The target is a DUF6036 domain-containing protein from Thermoleophilia.

Target sequence: MAQARLRELIERLAAAEVEFVVVGGLAVNAWGHLRGTRDLDIVPDPAGENLERLATVLEALGGRVEVAEGRLGPSAIRTSLAADDRTLVATELAPVDVLQGHPQVPRFADLDRDAVDVDLGGVNVRVCSLDALRAMKQASNRPQDRDDLEALDVANS

Starting minibinder sequence: SRRERELKLQRMFRDFPNFASERFGMDPLTARNAFQIYLEIALAAGELPPDIRALYRAQREYVLPPPAPSPELLAAAEAYRELVR

Here is the predicted structure of the unmutated complex.
Amino acid sequence: MAQARLRELIERLAAAEVEFVVVGGLAVNAWGHLRGTRDLDIVPDPAGENLERLATVLEALGGRVEVAEGRLGPSAIRTSLAADDRTLVATELAPVDVLQGHPQVPRFADLDRDAVDVDLGGVNVRVCSLDALRAMKQASNRPQDRDDLEALDVANS
Amino acid sequence: SRRERELKLQRMFRDFPNFASERFGMDPLTARNAFQIYLEIALAAGELPPDIRALYRAQREYVLPPPAPSPELLAAAEAYRELVR
């Protein structure tokens, strides 16, 4: 059921016409490494109307912003997005990591330039390029990132 | 080990797009959707090697399902299924 909830989340964002590039675990899946992922990791178009559409969807899903002190209510979503902050949102469907303002993640315009359209689970989404995905994982360099890089190398050699 | 099984599946993800590009002129990301359709068909038919079957059965709950098969995707998946028999 975890994949059904993640698919529904993506469908809700697409239906609301939110513009974003998919990164992280789903991008790893798209580039040939089928491993479990339960989160949606995105970089949204920073245009104010797009961020408003994103916030509206996340609020409708009971979104709460994760911070060091706990969880902030839905009103914090708009505030954090408007501040160009990385915004980690717990929702009724799946966690959403909005990766704006993250030093190791490119801005939307840079990602979108080389992004590709992919049918993920019946929903057409923009996925970051393989080069961008690899660069982000090299910069992050956690054990999972190194495993992902090896698998992506094999899958795309 | 689990890592060895994962790498084996990754090699299949490499091999299928090469086949699909050569035979069907398919771009790599479309080919990966067709490969996931192949995995579903082969799982249902009992045709996956046991180690790959165990890994894919466990992981499929946590990955998005493939798109509904278009004729193009299905043709590639079925052709690969025949090739690897």

All structures and outcomes here are computed predictions, and none has been tested in the lab.

Is a candidate with R3->K and L64->R predicted to strengthen or weaken binding? To weaken it greatly, leaving no reliable bound structure. In the starting design, our first baseline, R3 on helix 1 forms salt bridges with the target's D147 and E150, while loop residue L64 nestles among the target's L6, R7, L26 and L120. Putting a charge in that mostly greasy patch is probably costly, but the two substitutions can't be judged separately.

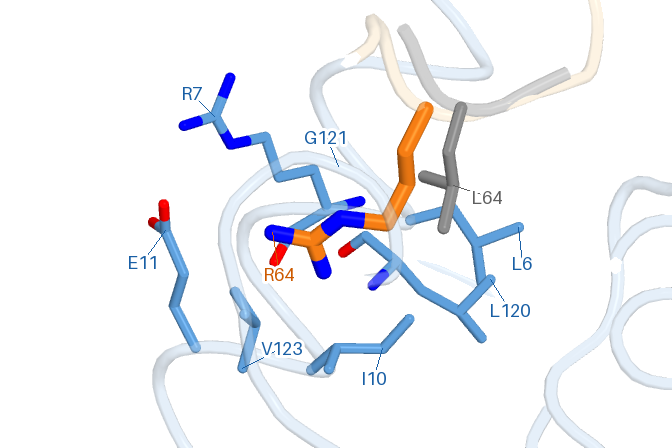
L64->R overlaid on the baseline pose near target L6, R7, I10 and L120, with the old side chain gray, the new one orange and target residues blue. The close-ups each come from a single predicted structure, whose polar contacts are dashed; the text follows the consensus of the predictions, so the two can differ.

Would the binder be expected to bind better or worse after R32->V? Better. On helix 2, the arginine lies against the target's W31 and G32 and hydrogen-bonds to A155 and N156. Valine gives up those bonds and sits against A30 and G32, while the binder's L29 gains contact with target A30 and its Q36 with target L34. A compact nonpolar side chain may let the helix settle more snugly. This candidate becomes the baseline.

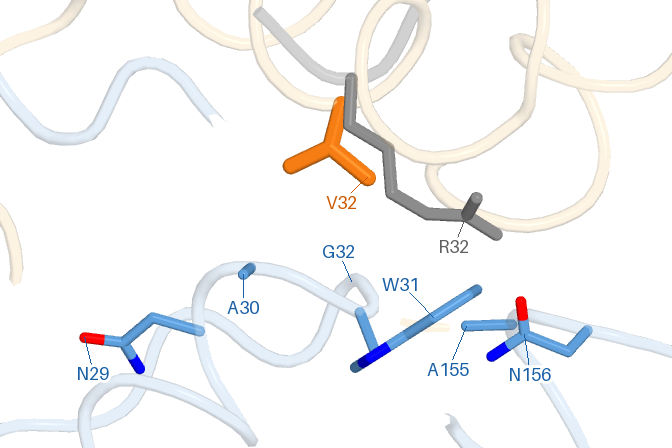
R32->V beside target A30, W31, G32, A155 and N156.

Does Y56->W compromise predicted binding? Yes, severely. The tyrosine on helix 3 only grazes the target's L34, whereas tryptophan rests against it, and the binder's residues 61, 62 and 64 pick up contacts too. Those gains don't explain the loss, though the larger ring may be hard to accommodate. Y56 stays.

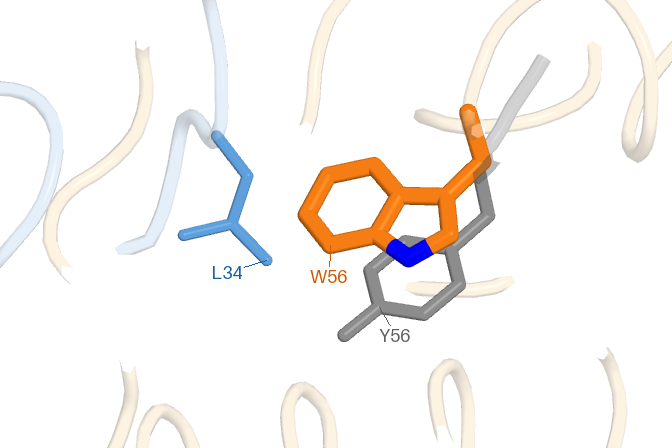
Y56->W next to target L34.

Is E61->K predicted to strengthen or weaken binding? Neither; it stays about the same. This helix 3 residue hydrogen-bonds to the target's Q3 through its backbone, and as lysine it only brushes Q3. Tolerating a charge reversal suggests that the side chain matters little. The baseline is unchanged.

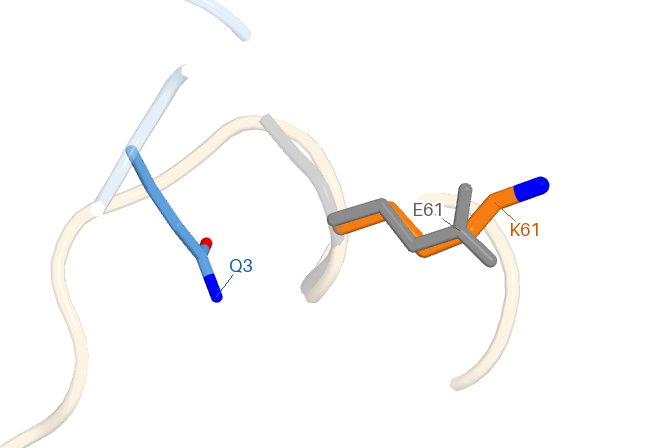
E61->K next to target Q3.

Should the binder bind better or worse after L39->D? Far worse, the prediction says, with no dependable placement on the target. L39, on helix 2, has only a glancing contact with the target's L34. It may instead support the binder's own fold, a job that suits a charged aspartate poorly. The leucine is kept.

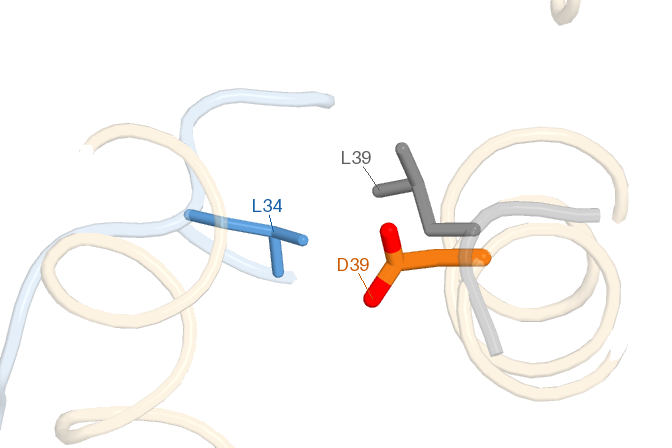
L39->D overlaid on the baseline pose near target L34.

Does L29->W compromise modelled binding? Yes, badly, and the complex becomes uncertain. From helix 2, L29 fits against a hydrophobic surface made of the target's A30, W31, V116 and V118. Tryptophan is hydrophobic too, so its size and shape are the likelier problem. L29 stays.

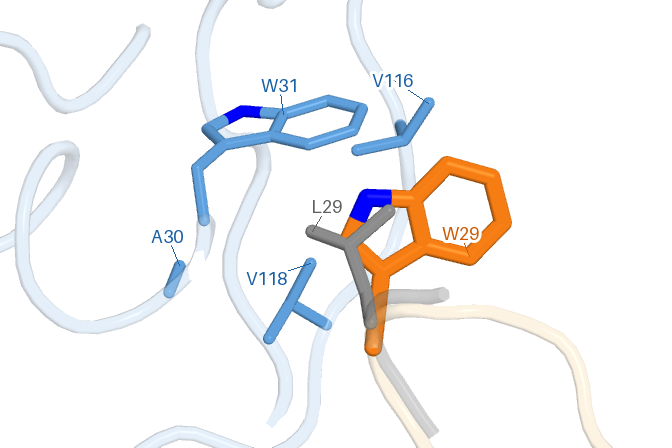
L29->W among target A30, W31, V116 and V118.

Is L39->G predicted to strengthen or weaken binding? To weaken it greatly, again without a trustworthy bound structure. Glycine adds no charge, and there is little contact with the target's L34 to lose. Like aspartate, though, it removes hydrophobic bulk and favors helices less than leucine does, so both results fit a structural role for L39. The baseline stands.

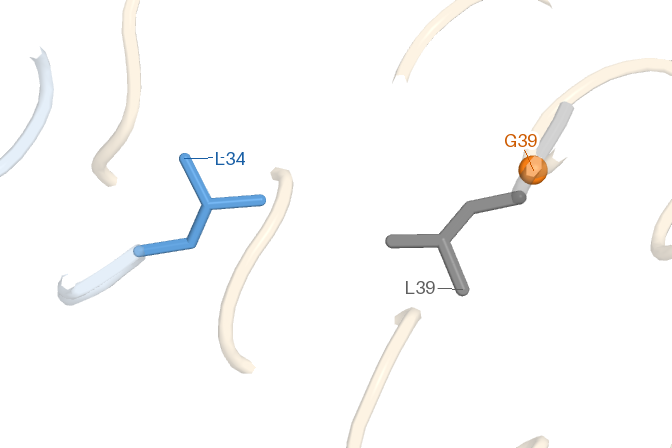
L39->G overlaid on the baseline pose near target L34.

Would we expect better or worse binding after L64->F? Much worse. Phenylalanine keeps the leucine's contacts with the target's L6, R7, L26 and L120, reaches I10 and G121, and adds a backbone hydrogen bond to N29. The neighboring binder residue P65 gains contacts as well. Touching more of the target need not mean fitting it better, and the ring may push the loop out of its preferred position. L64 is retained.

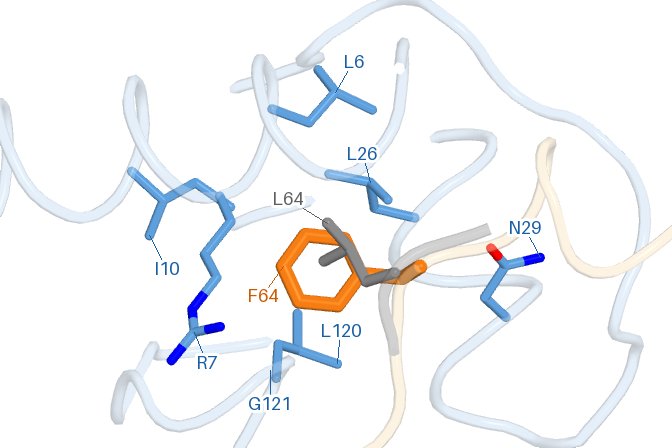
L64->F among target L6, R7, I10, L26, N29, L120 and G121.

Does Y62->L compromise predicted binding? Yes, it does. On helix 3, Y62 makes a backbone-to-backbone hydrogen bond with the target's T37 and leans on R38. Leucine keeps that bond and adds a backbone bond to Q3, but trades R38 for G36. A purely nonpolar side chain may be a poor match for these polar surroundings. The substitution is dropped.

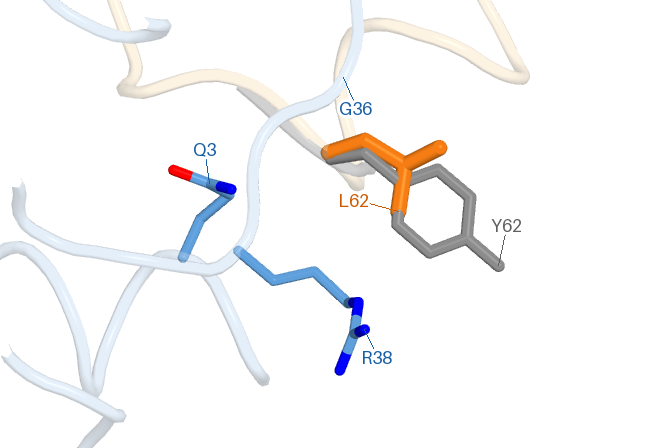
Y62->L near target Q3, G36 and R38.

Is Y62->E predicted to strengthen or weaken binding? To strengthen it. Glutamate also loses the contact with the target's R38 and makes the same backbone bonds to Q3 and T37 as leucine, while the binder's L64 gains its own backbone bond to Q3. No salt bridge appears, so the benefit may come from a polar side chain that lets the backbone sit well. This is the new baseline.

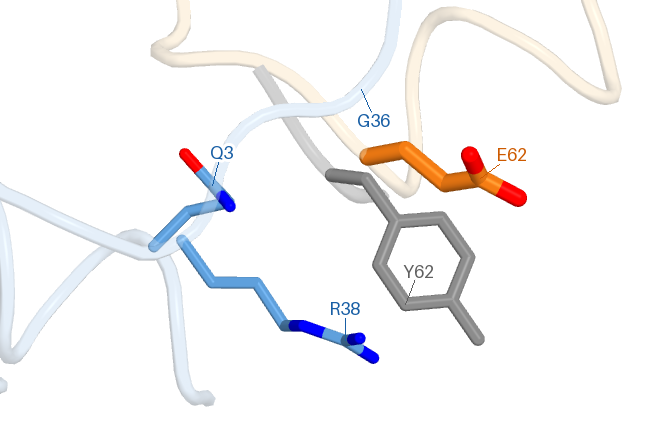
Y62->E near target Q3, G36 and R38.

Should binding be better or worse after V63->I? Neither; it is predicted to be similar. Both branched side chains lie against the target's L34 and R35, and the extra carbon finds no new partner for this loop residue. The baseline keeps valine.

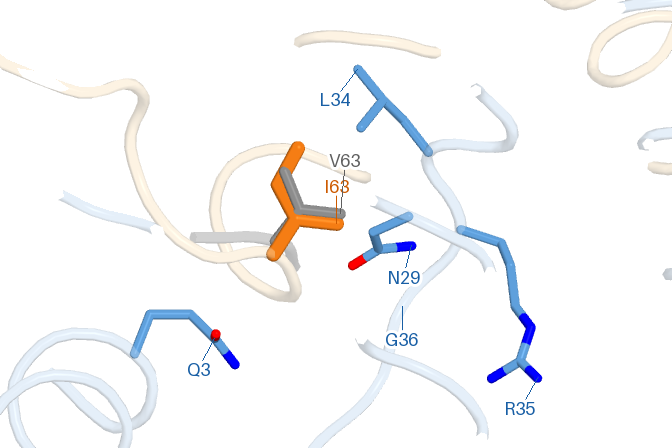
V63->I near target L34, R35 and G36.

Do M12->I and P17->K together compromise predicted binding? They don't; they strengthen it greatly. Both sit in helix 1. Position 12 has no lasting target contact before or after, and K17 only skims the target's A155 and N156, where proline made no stable contact. Farther along the helix, R3 regains contacts with target D147 and L7 meets target E150. Removing a proline could steady the helix, but neither substitution is tested alone. Both join the baseline.

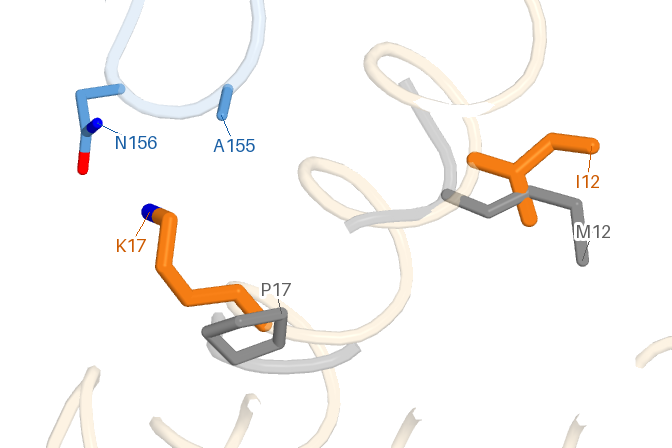
P17->K, from the candidate also carrying M12->I, near target A155 and N156.

Is E62->N predicted to strengthen or weaken binding? Neither, it holds about level. Asparagine preserves the backbone bonds to the target's Q3 and T37 and adds a hydrogen bond to R38. A neutral residue doing as well suggests that polarity matters more here than negative charge. E62 stays.

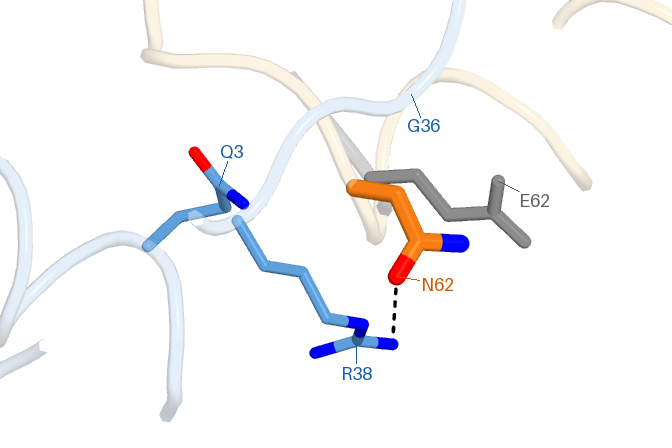
E62->N near target Q3, G36 and R38.

Would the binder be expected to bind better or worse after Q10->M and P67->Y? Much worse. Q10, on helix 1, hydrogen-bonds to the backbone of the target's G32 and A151 while resting against H33, A151 and V154. Methionine fills that space but cannot make those bonds. In the loop, tyrosine keeps the proline's contact with target D119 and adds G122. Lost hydrogen bonds or a looser loop could each be responsible, and neither substitution is kept.

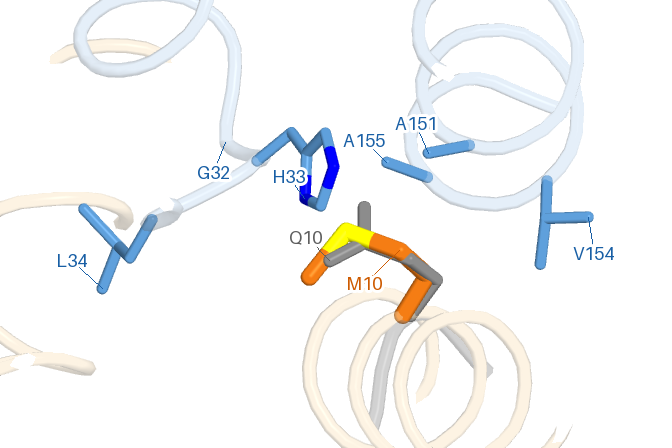
Q10->M, from the candidate also carrying P67->Y, among target G32, H33, A151, V154 and A155.

Does P28->I compromise binding? No, predicted binding is intact. On helix 2, the proline hardly reaches the target's W31, while isoleucine lies against both W31 and N156. Elsewhere, the binder's K17 gains hydrogen bonds to the backbone of target A155 and S157, but its V32 loses contact with target G32. The changes seem to cancel, and the baseline stands.

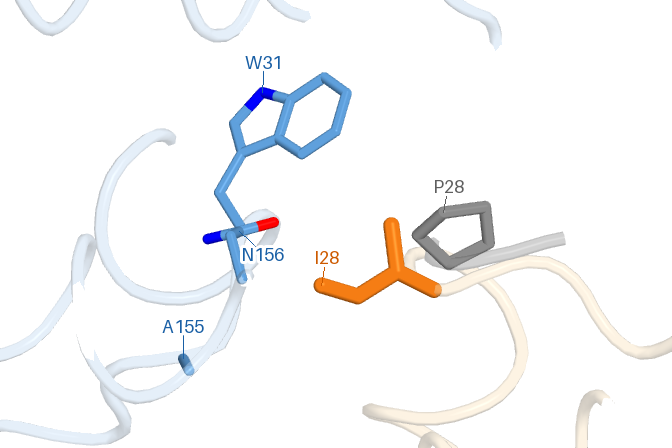
P28->I near target W31, A155 and N156.

The best design overall carries M12->I, P17->K, R32->V and Y62->E, and is predicted to bind far better than the starting design.

Final sequence: SRRERELKLQRIFRDFKNFASERFGMDPLTAVNAFQIYLEIALAAGELPPDIRALYRAQREEVLPPPAPSPELLAAAEAYRELVR

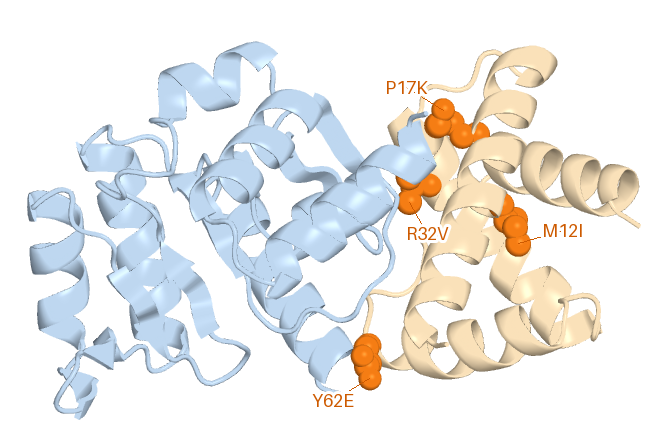
The whole final complex, with the target pale blue, the binder pale orange and side chains that differ from the start as orange spheres.

Against this target, the predictions favor medium-sized aliphatic side chains at the hydrophobic contacts. That means leucine at binder position 29 against target A30, W31, V116 and V118, and leucine at 64 against target L6, L26 and L120. Valine suits position 32 beside target W31 and G32, and either valine or isoleucine suits 63 beside target L34 and R35.

On the polar side, they favor glutamate or asparagine at binder position 62, whose backbone bonds to target Q3 and T37. The best design also keeps R3 facing target D147 and E150, and Q10 bonding to the target's backbone, though neither is changed in isolation. I12 and K17 are favored as a pair, despite little direct contact.

The predictions argue against larger aromatic rings at binder positions 29, 56 and 64, leucine at 62, and aspartate or glycine in place of L39. Extra contacts alone are a poor guide to predicted binding, and a residue that scarcely meets the target can still matter a great deal.